Q: The target is a DUF1844 domain-containing protein from Rhodopirellula bahusiensis: MEQIEEMGSKITTAFASGKPNDAHGELHEIGHLIECLPELAKKADLSSEQQDTVSEATEALMNAFGELDNTLHGGEEVDVDIVFEKISTQLKTLQPML

The starting minibinder is: PSVVAAIFLALAIIFIKLAKSKLSIEEKTRIAEGVLISVLEFLKAIGEDSPETIDEITKAYKVMYRDNIVDGKKNKKKRKKNREQFRKRLRN

Co-folded model of the target and the binder:
């Protein structure tokens, strides 16, 4: 979780400062790490309820980071502040479990 | 793990269960607001009700309410398509 939080902060800073292309590699790397979270939750013997929460948070994070990546690939622009609130909320939800 | 982190987890679990329930939007909203009030009263009772903590909890509530109650089924297809496109790009 610590590495994912650091990478999320770098991505957020790059988009907020108007330099989103600086974070493109970080976006793809964080996407791979996030997809590992449900399996990590299972290996950590989290309860079924906690694993469901991790799975839902993972899907929300994939959507949020995907929205950011879309803007780098000719997709629709997004309200960066709303996307950042989504990311922050999900990472804070995951922190105590992982 | 802080009290705030535990509250975030509890809220996430509650909102997931509400989203899957067969209750009306009005009933889900009423329950969600009741839960928020209870959380804020709990924070006050244990002395963890700083303005920063209240702001964090309120923001998390708003995100979870929007994502699980308001945006519901209509936006689910859009979110799934978005995730699939991102996953495709990750493979390249």

All structures and binding outcomes here are computational predictions, and none has been measured.

What happens when the binder's phenylalanine 8 changes to leucine and leucine 90 to valine?

A: Computed binding goes down. Side chains shrink in helices 1 and 4, but neither design docks reliably, so contacts cannot explain why.

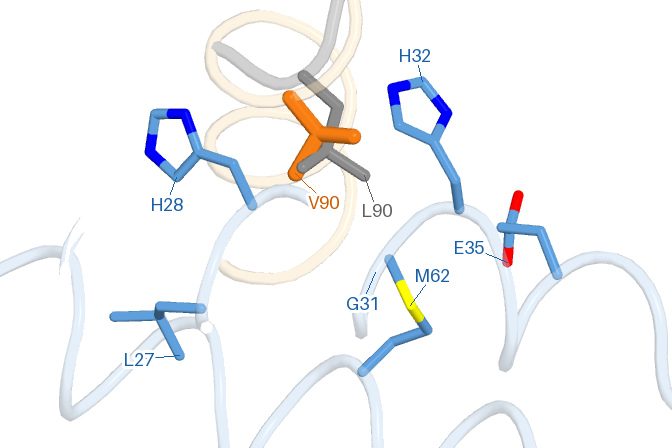
Leucine 90 to valine near target His28, Gly31 and His32, with the old side chain gray, the new orange and target residues blue. Only one of the repeated predictions is pictured each time, with dashes for its possible hydrogen bonds; some don't hold up in repeat predictions, and the text doesn't count them.

Q: How about glutamate 56 to glutamine in helix 3, with phenylalanine 86 to valine in helix 4?

A: The pair is predicted to be deleterious. A charge and an aromatic ring disappear together, and the placement remains too uncertain to blame either.

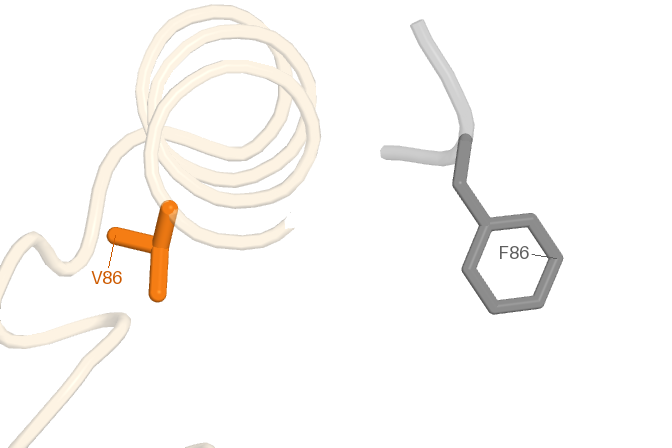
Phenylalanine 86 to valine, with the old binder overlaid on the new pose and no target residue near enough to draw.

Q: And arginine 87 to aspartate, in helix 4?

A: Predicted affinity decreases. Extra negative charge may suit this acidic target poorly, though there is no dependable pose to confirm that.

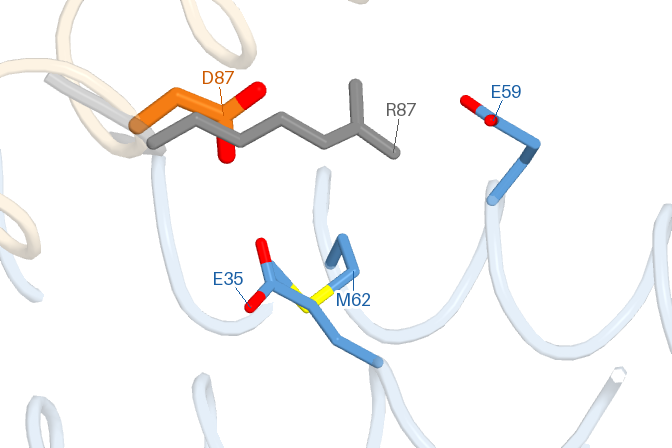
Arginine 87 to aspartate, with target Glu35, Glu59 and Met62.

Q: What does lysine 17 to methionine do in helix 1?

A: Removing this charge is predicted to be roughly neutral. Docking stays unresolved, and the starting sequence remains the working design.

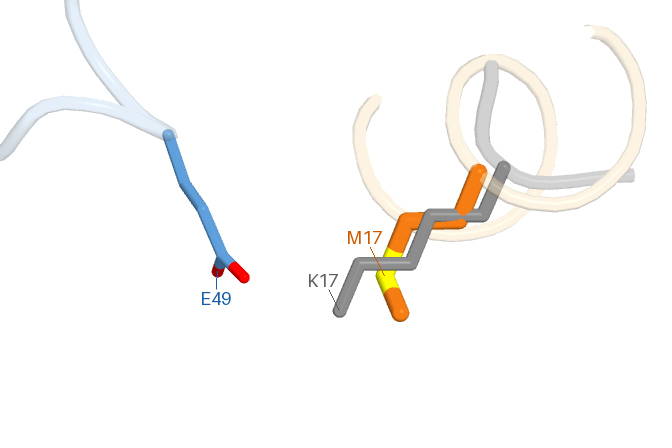
Lysine 17 to methionine, with target Glu49.

Q: What about phenylalanine 8 to aspartate, with leucine 90 to asparagine?

A: This variant is inferior by the score. Two hydrophobic side chains turn polar, but no trustworthy contacts show which matters.

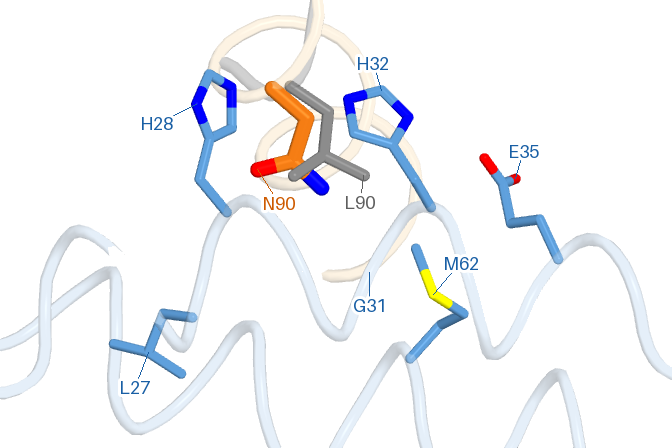
Leucine 90 to asparagine, with target His28, Gly31 and His32.

Q: And alanine 60 to glycine, in helix 3?

A: Computed binding goes up, making this the working design. The binder now docks credibly, with its Gly60 just grazing target Thr89. Glycine usually destabilizes helices, but losing the methyl group may let the surfaces fit more closely.

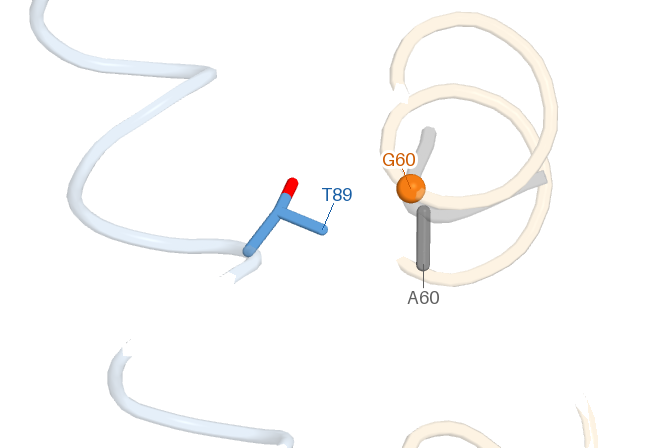
Alanine 60 to glycine, with target Thr89.

Q: How does arginine 83 to glutamate fare, in helix 4?

A: It is predicted to be deleterious. The arginine lies against target Glu59, Met62 and Asn63, forming a salt bridge with Glu59. Glutamate loses that bridge and the Asn63 contact, and its negative charge probably repels Glu59. Binder Arg87 also loses its contact with target Glu35 and its own bridge to Glu59.

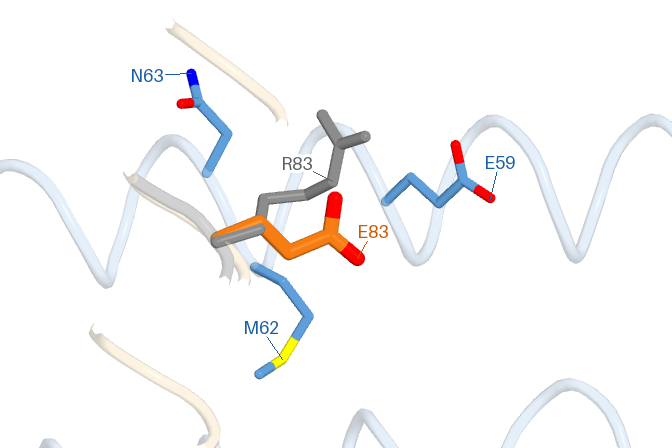
Arginine 83 to glutamate, with target Glu59, Met62 and Asn63.

Q: What about aspartate 67 to glutamate, in helix 3?

A: Predicted affinity increases, and Glu67 joins Gly60 in the working design. Aspartate makes no consistent target contact, whereas glutamate brushes target Ala60, Lys86 and Gln90. Its longer reach and greater preference for helices may both help.

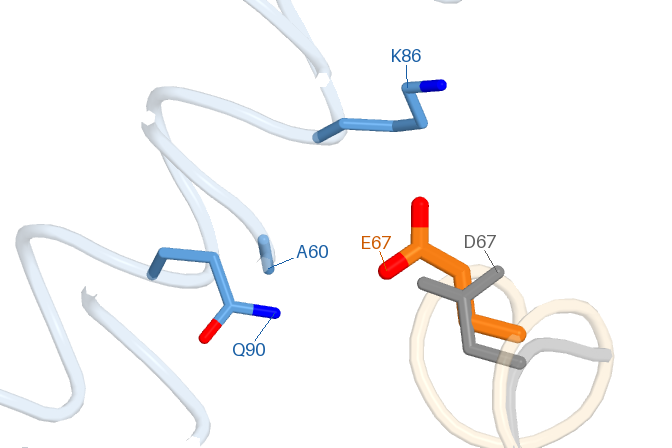
Aspartate 67 to glutamate, with target Ala60, Lys86 and Gln90.

Q: Suppose phenylalanine 8 changes to glutamate and phenylalanine 86 to glutamine?

A: Computed binding goes down sharply. In the working design, Phe8 rests against target Thr89 and Lys92, while Phe86 covers target Gly31, Met62, Phe65, Gly66 and Asp69. With both replaced, reliable docking is lost, plausibly because polar side chains cannot reproduce the rings' nonpolar packing.

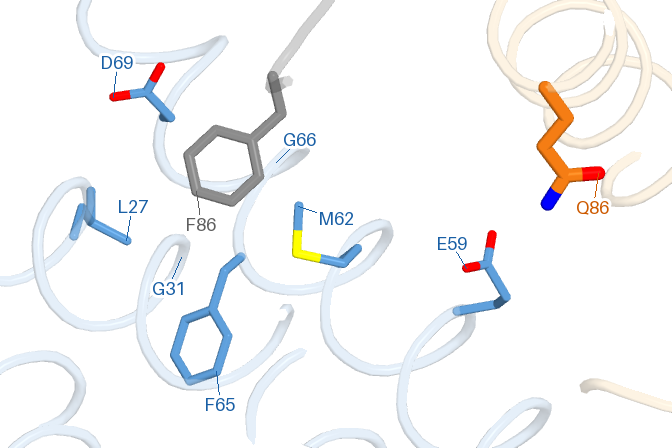
Phenylalanine 86 to glutamine, overlaid on the earlier pose, with target Gly31, Met62, Phe65 and Gly66.

Q: And lysine 17 to alanine, with phenylalanine 86 to leucine?

A: The variant is far inferior by the score. Alanine cannot keep the lysine's salt bridge to target Glu49, and leucine, though hydrophobic, lacks the broad ring that covers the patch around target Met62. The pose becomes uncertain, and either mutation could be responsible.

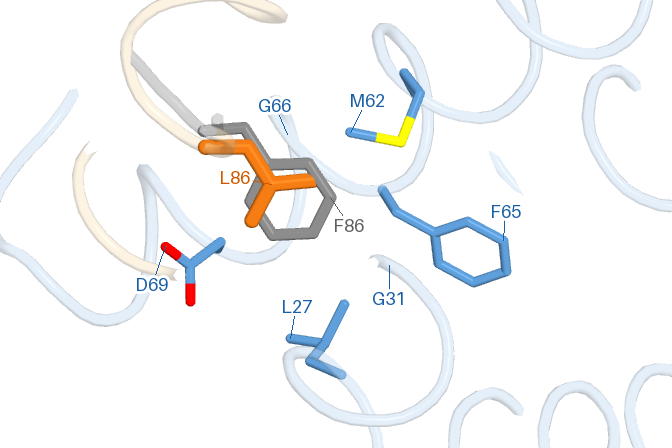
Phenylalanine 86 to leucine, with target Gly31, Met62, Phe65 and Gly66.

Q: What comes of asparagine 82 to lysine and arginine 83 to tyrosine, neighbors in helix 4?

A: Predicted affinity decreases greatly. Binder Asn82 hydrogen-bonds to target Asn70 and Arg83 pairs with target Glu59, but the variant has no credible placement. Tyrosine, like glutamate earlier, cannot form that salt bridge, although Lys82 may share the blame.

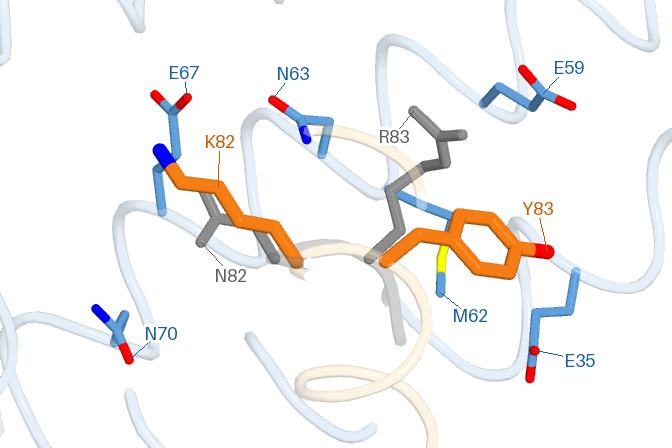
Arginine 83 to tyrosine and asparagine 82 to lysine, with target Glu59, Met62, Asn63 and Asn70.

Q: What about phenylalanine 86 to valine alone?

A: It is predicted to be strongly deleterious, and this mutation is enough to unsettle the docking. Target Gly31 and Gly66 have no side chains, which probably leaves room beside Met62 and Phe65 that a ring fills and short, branched valine cannot.

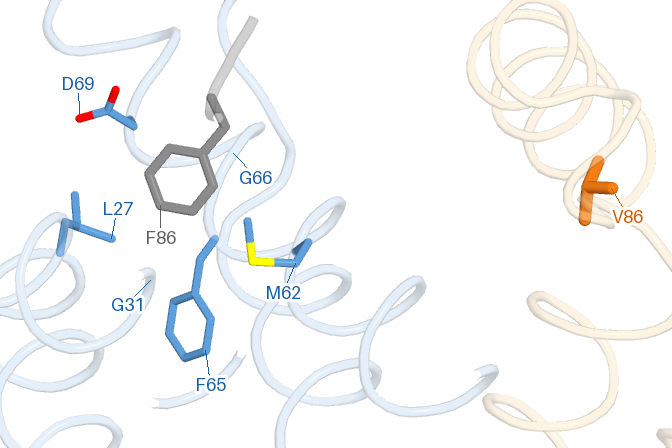
Phenylalanine 86 to valine, overlaid on the earlier pose, with target Gly31, Met62, Phe65 and Gly66.

Q: And changing glycine 60 back to alanine?

A: Computed binding goes down steeply. Either residue only grazes target Thr89, but contacts change elsewhere: binder Pro1, Ala12 and Glu56 lose their packing against target Pro96, Thr93 and Lys92, respectively. Binder Lys59 gains a salt bridge to target Glu85, apparently too little to compensate. The methyl group may shift how helices 1 and 3 sit.

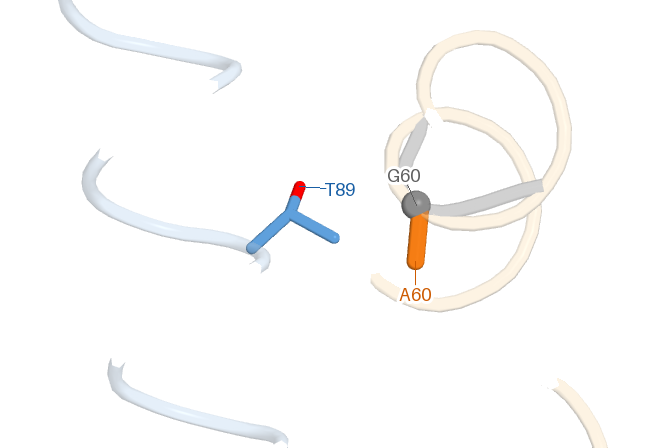
Glycine 60 to alanine, with target Thr89.

Q: How about alanine 5 to serine in helix 1, with asparagine 68 to glutamine in helix 3?

A: The pair is predicted to be beneficial, and both enter the working design. Serine keeps alanine's contact with target Pro96, and also touches and hydrogen-bonds to target Gln95. Glutamine lightly meets target Glu56, where asparagine has no lasting contact. Binder Lys59 also bridges to target Glu85. Neither mutation can take sole credit.

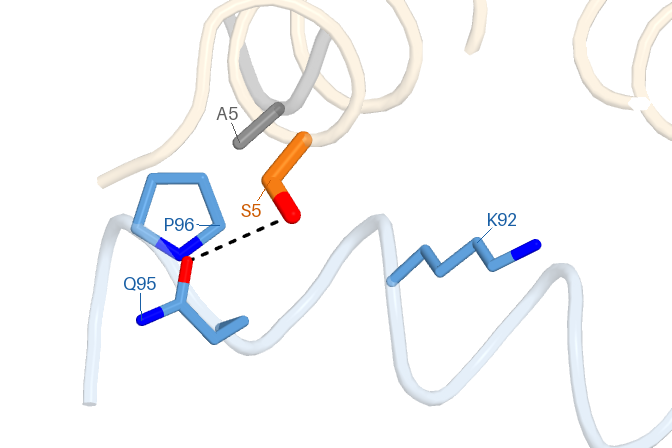
Alanine 5 to serine, with target Lys92, Gln95 and Pro96.

Q: What happens with serine 5 to tyrosine, lysine 20 to arginine, lysine 59 to arginine and leucine 90 to methionine?

A: This variant is superior by the score and becomes the working design. Tyr5 gives up the hydrogen bond but spreads across target Lys92, Gln95 and Pro96. In the same helix, Arg20 bridges to target Asp52 and Glu56, where lysine reaches only Asp52. Arg59 keeps the bridge to target Glu85, though it approaches the like-charged Lys92. Met90 retains leucine's contact with target His28 and Gly31 and its backbone hydrogen bond to His32, adding packing against His32 and Met62.

Nearby, binder Phe86 gains contact with target Leu27, and binder Arg89 gains a backbone hydrogen bond to His28 while losing packing against Asp69. Binder Arg87 lets go of target Glu59 and Met62. Broader coverage may explain the net gain, but the individual contributions are unknown.

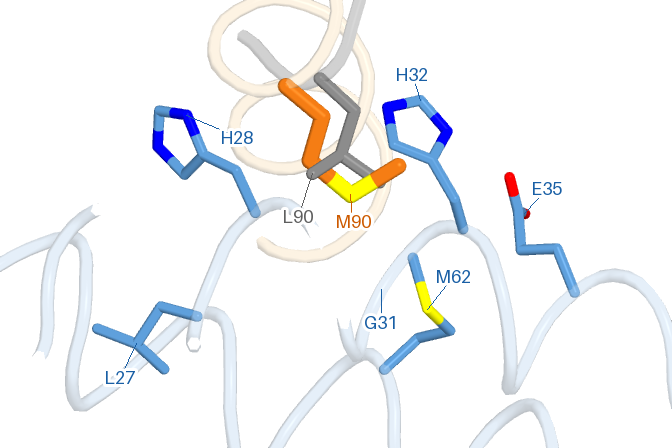
Leucine 90 to methionine, with target His28, Gly31, His32 and Met62.

Q: And leucine 9 to glutamate, arginine 59 to isoleucine, methionine 64 to glutamine and glutamate 67 to lysine?

A: Predicted affinity decreases dramatically. In the working design, Leu9 lies against target Pro96 and Met97, Arg59 pairs with target Glu85, Met64 touches target Thr89, and Glu67 hydrogen-bonds to target Gln90. The variant no longer docks dependably. It makes two hydrophobic contacts polar, removes one charge and reverses another, so no single cause stands out.

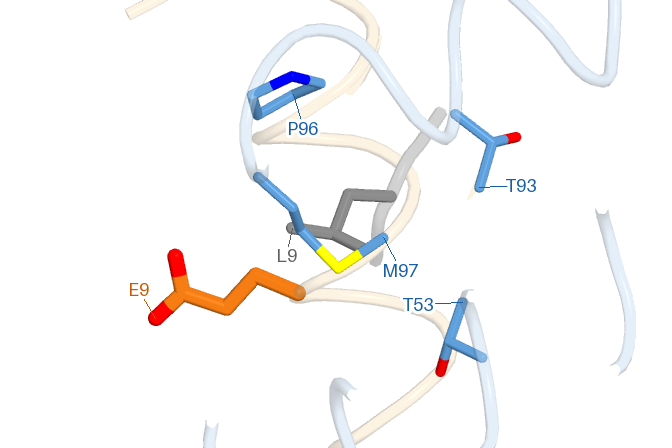
Leucine 9 to glutamate, overlaid on the earlier pose, with target Thr93, Pro96 and Met97.

Q: Which design is best overall?

A: The one carrying Tyr5, Arg20, Arg59, Gly60, Glu67, Gln68 and Met90. It is far superior to the start by the score, and its interface is confidently predicted: PSVVYAIFLALAIIFIKLARSKLSIEEKTRIAEGVLISVLEFLKAIGEDSPETIDEITRGYKVMYREQIVDGKKNKKKRKKNREQFRKRMRN

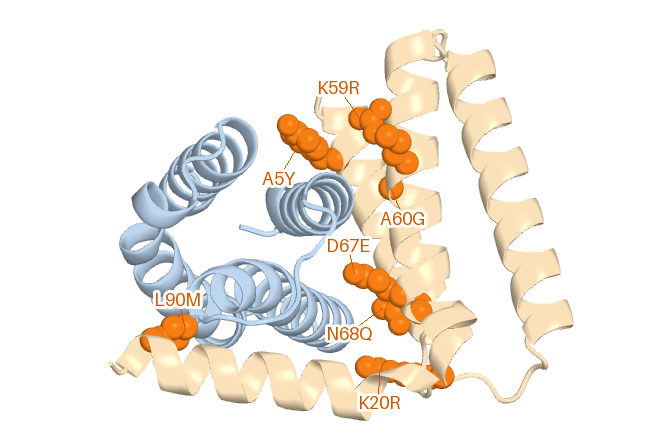
The final complex, with the target pale blue, the binder pale orange and side chains differing from the start as orange spheres.

Q: What does this target want from a binder?

A: The predictions favor a large aromatic at binder position 86, over target Gly31, Met62, Phe65 and Gly66, and glycine at 60, facing target Thr89. Single mutations also support arginine at 83, near target Glu59, and glutamate over aspartate at 67, near target Gln90.

Less individually tested is the surrounding packing: binder Tyr5, Phe8, Leu9 and Ala12 along target Thr89 to Met97, Val63 and Met64 at Thr89, and Met90 at His28 and His32. Basic residues at binder positions 17, 20, 59, 87 and 89 complement target Glu49, Asp52, Glu85, Glu35 and Asp69, respectively.

The predictions argue against shrinking Phe86, restoring alanine at 60 or placing acids at 83 or 87. More tentatively, they disfavor polar replacements at the hydrophobic contacts.